Designing a minibinder against a Segatella cupin domain protein

The target is a cupin domain protein from Segatella: MNREILFRSLYAVEGTITSHGCGMKRVLLSNEESESDLTQIAFTTLKKGEFVETHVHATMEECFLIRSGRIKLVVGSDIIVCFPGDFIRIPREKSHSLEALEESAFLTIGCAVE

The starting design is an 83-residue minibinder: MTKKQKAVKKEVKKKLKKYQNEFLKSPSPSAKKKLKRQLRKLAVKMEFNGFTKKQIKKVFEDAKNKSKSPELIAILEKLIGSI

Predicted complex (target, then binder):
Amino acid sequence: MNREILFRSLYAVEGTITSHGCGMKRVLLSNEESESDLTQIAFTTLKKGEFVETHVHATMEECFLIRSGRIKLVVGSDIIVCFPGDFIRIPREKSHSLEALEESAFLTIGCAVE
Amino acid sequence: MTKKQKAVKKEVKKKLKKYQNEFLKSPSPSAKKKLKRQLRKLAVKMEFNGFTKKQIKKVFEDAKNKSKSPELIAILEKLIGSI
């Protein structure tokens, strides 16, 4: 297999609607492209008021790094308001939801766990 | 289940059979490690396409139930337990 580097400029990547039916996701590294347990690296944007309903991930832990805006994150029973520069790791099977309190953008990283 | 989900499930089942057969042709510790990663990526593919935890487990349980290889059965059991 060719071991060339993968190079992508973020805003040259076409955005697609997320699997949750709202928000825009630009995938920098896909599950199929990754040779490791990384499942996805993507940049996600949400318009003000967009809401990602409560869910869990059966196969992966998920990380968020907030780049702009303000996100209300609910993890289990905890409420965390996230600002630019905040980093959150959500363990596998931990329920969570996100609400954009203003137009927001964040890096999303998924990693499959045993 | 949607039309897209049916196609994804069919592809996953096809790849699952392919990966198991490839392992059986040349088993080794490195082939086992490769197989485990391949199976995890199939589970992730199903999750990204909206399958529930139960639906994902069933695909791997069905494959386990058809296998006559104790080693493949053990690998599949461990994956199912981790989902």

All structures and binding outcomes here are computed predictions, not laboratory measurements.

The first variant is R37->L + A43->M + V44->L, all on the binder's second helix. R37 forms a salt bridge with target D37 and rests against S36, A43 grazes target T59, and V44 sits against target N31 and T39. The combination is predicted to weaken binding. No reliable complex emerges, so the cause is unclear, though a lost charge pair or added bulk could contribute.

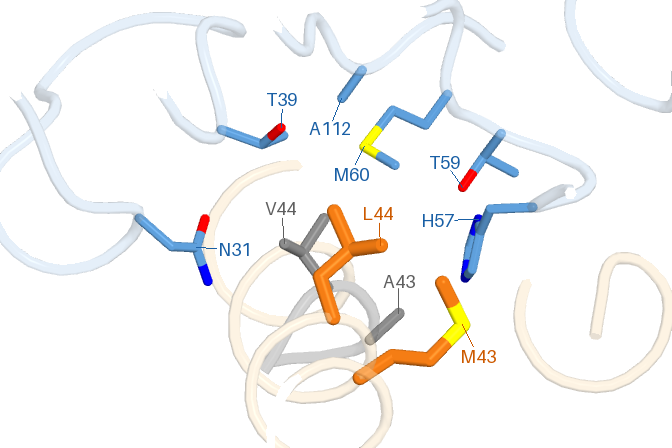
V44->L and A43->M are shown near target N31, T39, T59 and M60, with old side chains gray, new ones orange and target residues blue. Throughout, dashed lines are the polar contacts of just the one model drawn; the description keeps to bonds found in a majority of the models.

A43->F alone puts an aromatic ring where the binder's alanine skims target T59. The calculation disfavors it and cannot place the binder with confidence. There may be little room for a large side chain here.

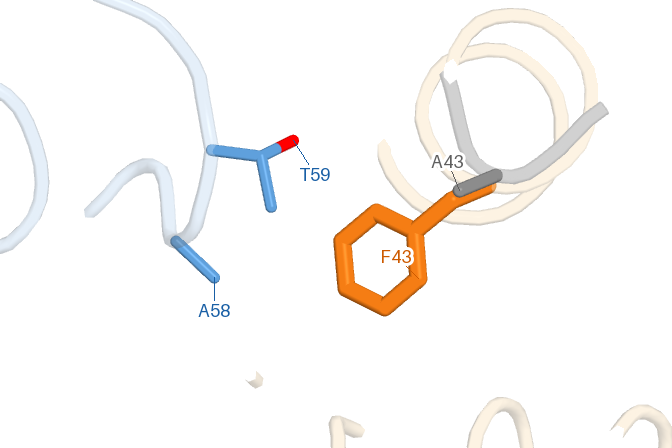
A43->F is shown beside target A58 and T59.

E47->W replaces a second-helix glutamate that hydrogen bonds to the side chains of target H57 and T59 and the backbone of A58 and T59. This variant is expected to be a weaker binder, and its position is uncertain. Tryptophan is bulky and lacks the oxygens that probably anchor glutamate to this target loop.

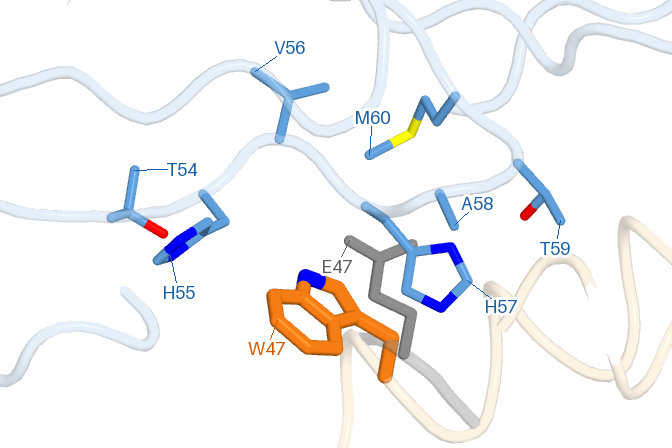
E47->W is shown with target residues T54 through M60.

Earlier in the same helix, R40->H changes an arginine that makes salt bridges with target D37 and E114. Predicted binding stays about the same, so the edit is not kept. Histidine lies against target A112, V113 and E114, while binder R37 gains a hydrogen bond to the backbone of target E35. These contacts may offset the lost charge pairs.

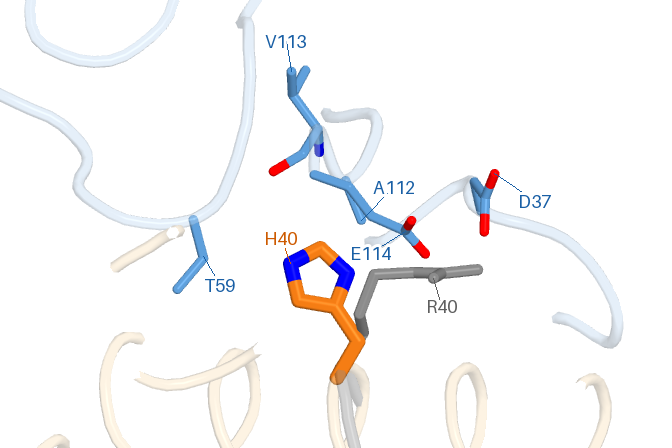
R40->H is shown near target D37, A112, V113 and E114.

F48->H alters a second-helix ring that leans on target T39, Q40 and M60. The calculation has no real preference. The smaller, more polar ring still reaches T39 and M60. Binder V44 and E47 also meet target M60, and binder K41 adds a hydrogen bond to target S34, perhaps making up for the lost contact.

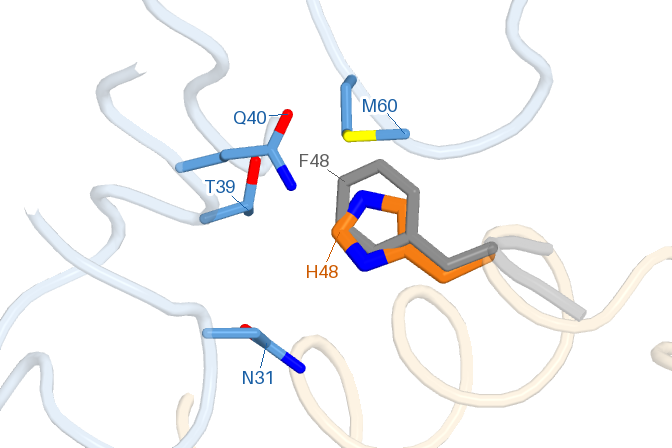
F48->H is shown with target T39, Q40 and M60.

F48->V trades the same ring for a short, branched side chain. Again, predicted binding hardly moves. Valine only brushes target M60, and binder V44 loses target N31. Binder R37 gives up its salt bridge, but it and K41 gain hydrogen bonds to the target. The ring appears to be dispensable.

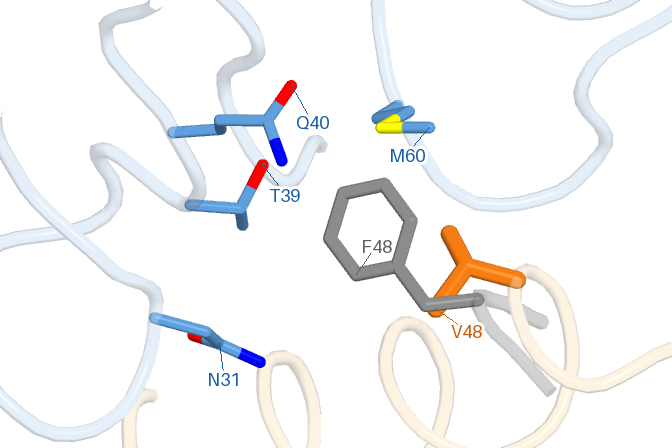
V48 from the edit F48->V is shown near target N31, T39, Q40 and M60.

F48->L offers that patch a medium-sized hydrophobic side chain. It is expected to bind about as well as the start. Leucine retains only the contact with target M60, and binder K41 again adds a hydrogen bond to target S34. The position seems tolerant, and none of these replacements is carried forward.

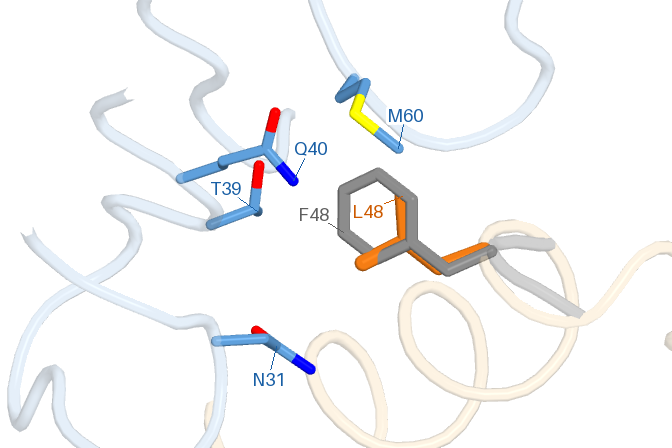
F48->L is shown beside target T39, Q40 and M60.

Next comes R40->H + E47->L + K53->Y. Binder R40 pairs with target D37 and E114, and E47 bonds to the target's H57 to T59 loop. K53, on the third helix, touches target A58 and forms a salt bridge with E93. The variant is disfavored, with no dependable bound arrangement. Leucine's inability to make side-chain hydrogen bonds is a plausible cause, but its effect cannot be separated from the others.

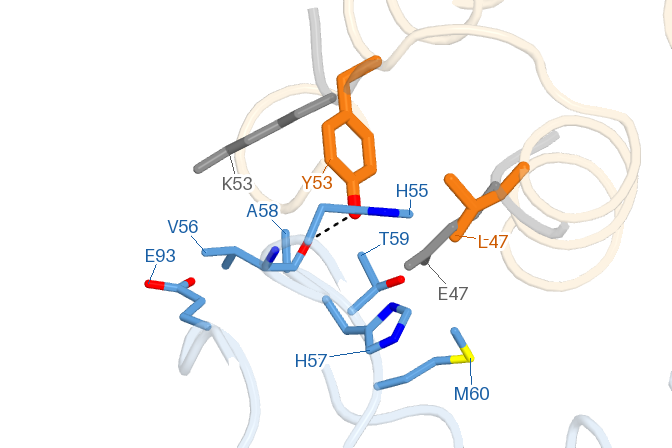
E47->L and K53->Y are shown with target H57, A58, T59 and E93.

K41->Q + K45->Y + K53->E replaces three binder lysines. On the second helix, K41 hydrogen bonds to the backbone of target N31, S34 and S36, and K45 pairs with target E32, while K53 pairs with target E93. Together the edits are predicted to weaken binding, and the binder's placement is unresolved. Removing positive charge and adding a glutamate probably suits this acidic surface poorly.

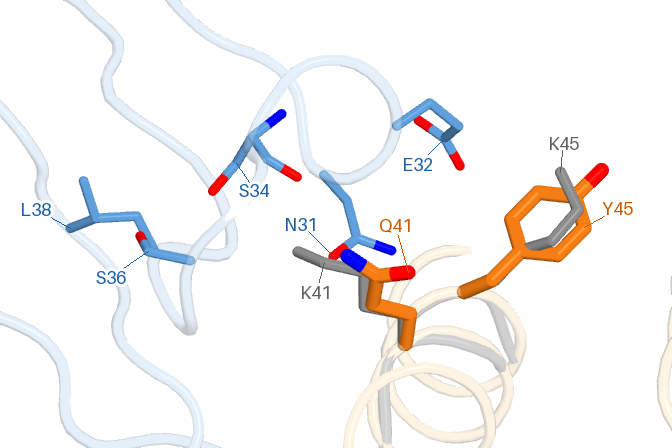
K41->Q and K45->Y are shown near target N31, E32, S34 and S36, with the variant laid onto the earlier design's pose.

I83->V trims the binder's last residue, which lies at the fringe of target A58, R92 and E93. The prediction is essentially unchanged, leaving the start as the best design so far. Valine makes only glancing contact with A58 and E93, so there was probably little to lose.

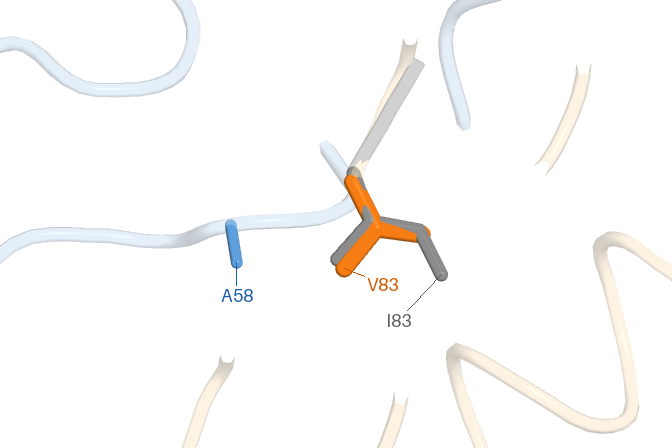
I83->V is shown beside target A58.

E47->D shortens by one carbon the binder's acidic side chain that bonds to target H57, A58 and T59. This is predicted to strengthen binding greatly, and it becomes the best design so far. Aspartate preserves the hydrogen bonds and now nestles against target A58, T59 and M60 as well as H57. The shorter reach likely draws the helix snugly against the loop. That seems to outweigh losing binder R37's salt bridge to target D37 and binder K41's bond to the target S36 backbone.

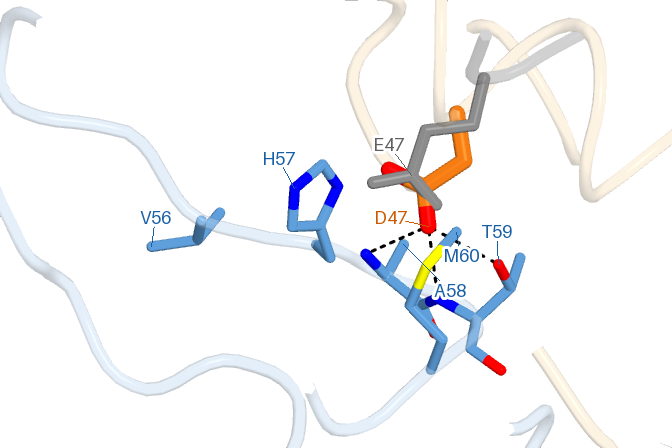
E47->D is shown with target H57, A58, T59 and M60.

With D47 in place, F48->M replaces the binder ring lying against target T39, Q40 and M60. The result is expected to be a stronger binder, and the edit is kept. Methionine rests on Q40, and its backbone retains a hydrogen bond to target S19. A flexible chain may fit more easily beside D47, but the contacts do not explain the gain.

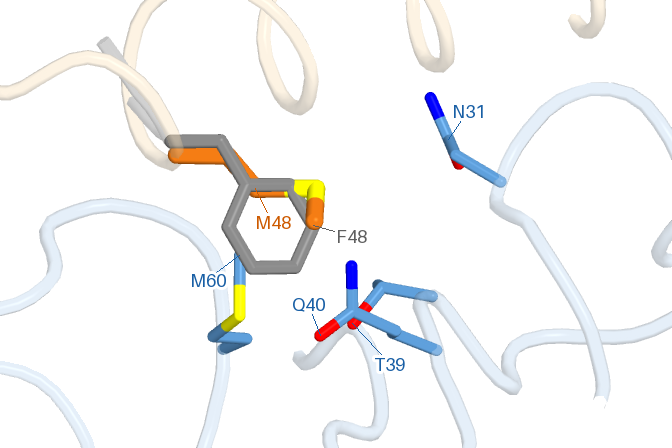
F48->M is shown near target N31, T39, Q40 and M60.

K36->E reverses the charge of a second-helix residue that has no lasting contact with the target. The calculation is indifferent, and the lysine stays. Glutamate does not engage the target either, although binder M48 picks up contact with target M60. This position probably lies outside the interface.

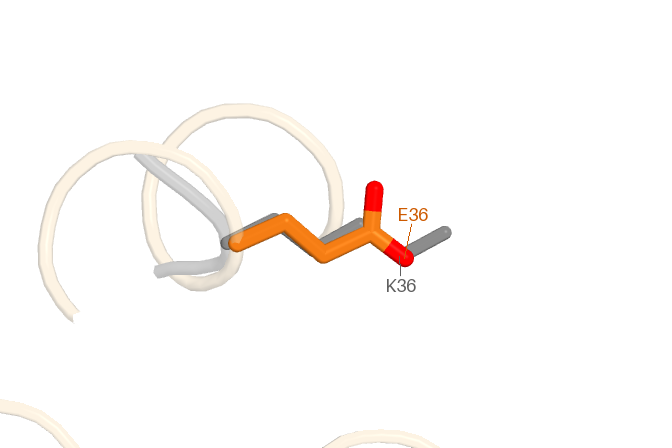
K36->E is shown with no target residue close enough to draw.

The next variant is R37->F + K45->A + I83->V. In the best design so far, R37 hydrogen bonds to the backbone of target S34, K45 pairs with target E32, and the backbone of I83 bonds to target R92. The calculation favors the set, and all three edits are carried forward. F37 lies against target E35 and S36, while A45 and V83 make only faint contact. Binder R40 settles against target A112, and binder K41 adds hydrogen bonds to target N31 and S34. The helix may sit better along this stretch, though no single edit can take the credit.

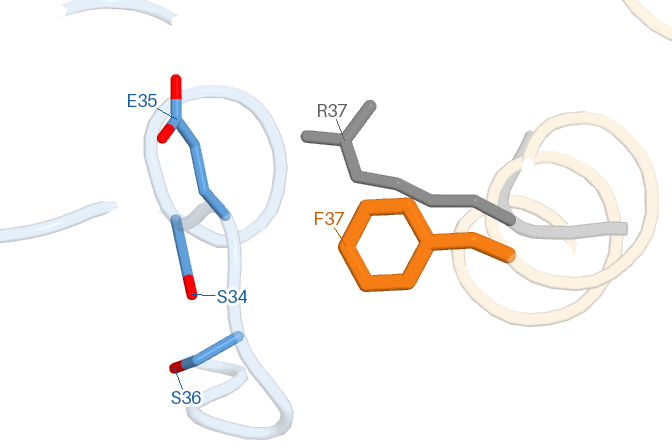
R37->F is shown beside target S34, E35 and S36.

R40->K keeps the positive charge of a binder arginine that now touches target A112 and E114, bonding to the backbone of the first and forming a salt bridge with the second. Predicted binding holds level, so arginine remains. Lysine pairs with target D37 instead, which suggests that either acidic neighbor can serve as a partner.

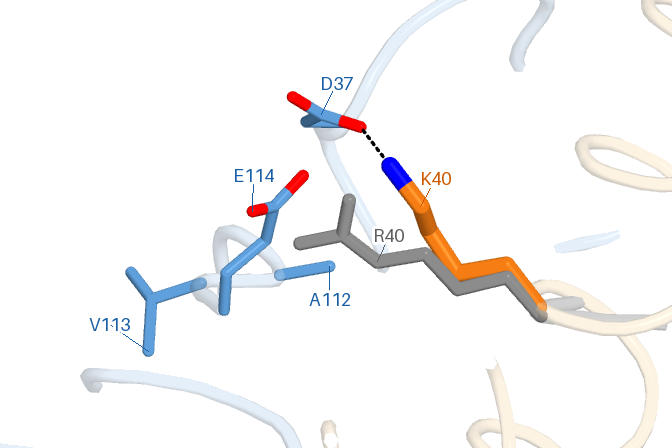
R40->K is shown with target D37, A112 and E114.

K41->Q + K53->Q + V83->I follows. Binder K41 hydrogen bonds to the backbone of target N31, S34, S36 and L38 and the side chains of N31 and S34. K53 pairs with target E93, and V83 skims target A58 and R92. This variant is expected to be a much weaker binder and is dropped. Q41 holds only the backbone bonds with N31 and S34, Q53 touches A58 and hydrogen bonds to E93, and binder R40 fits less closely against target E114. The thinner network at position 41 and the lost charges are likely causes, though the edits are not separated.

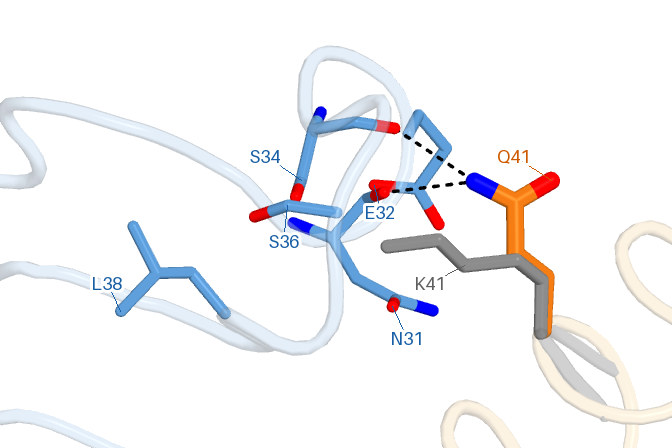
K41->Q is shown near target N31, S34, S36 and L38.

D47->P puts proline in place of the binder aspartate nestled against target H57 through M60. The edit is predicted to weaken binding sharply and yields no trustworthy complex. Proline cannot make the carboxylate's hydrogen bonds, and it may also distort the helix.

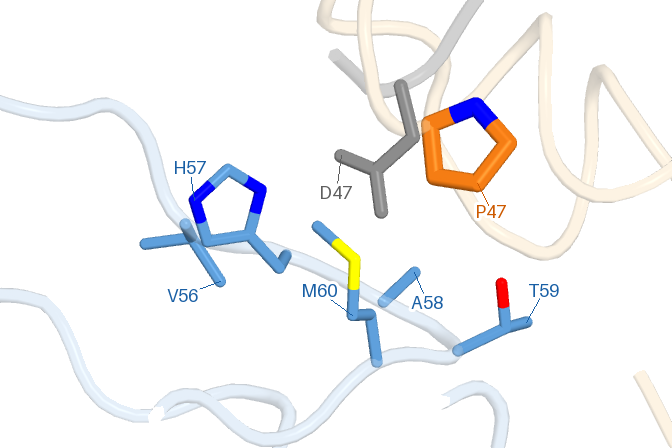
D47->P is shown with target residues V56 through M60.

The best design overall carries R37->F + K45->A + E47->D + F48->M + I83->V. It has a confidently modelled interface and is predicted to bind far more strongly than the start.

Its sequence is: MTKKQKAVKKEVKKKLKKYQNEFLKSPSPSAKKKLKFQLRKLAVAMDMNGFTKKQIKKVFEDAKNKSKSPELIAILEKLIGSV

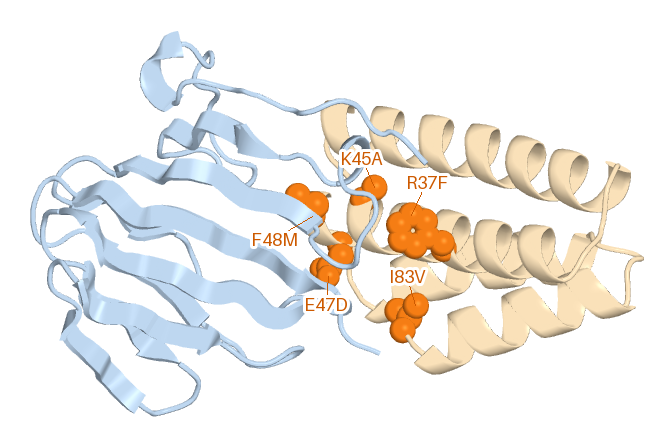
The whole final complex is shown with the target pale blue, the binder pale orange and side chains that differ from the start as orange spheres.

The predictions favor a binder whose second helix holds two target loops through polar side chains. Position 47 gives the clearest lesson: a short acidic residue suits the target's H57 to T59 loop, with aspartate well ahead of glutamate. At position 41, lysine bonds to the target backbone from N31 to L38. Binder K53 adds a salt bridge to target E93, and the backbone of binder S82 bonds to target R92. Every variant that replaces either of those lysines is disfavored, although each also carries other edits.

Around these anchors, the favored design has hydrophobic side chains: valine at 44 against target N31 and T39, methionine at 48 against target N31 and Q40, and phenylalanine at 37, which is supported only as part of a set. Position 40 accepts arginine, lysine or histidine, and the salt bridge from position 45 appears optional. The calculations argue against tryptophan or proline at 47, bulky residues at 43, and stripping the positive charge from positions 41 and 53.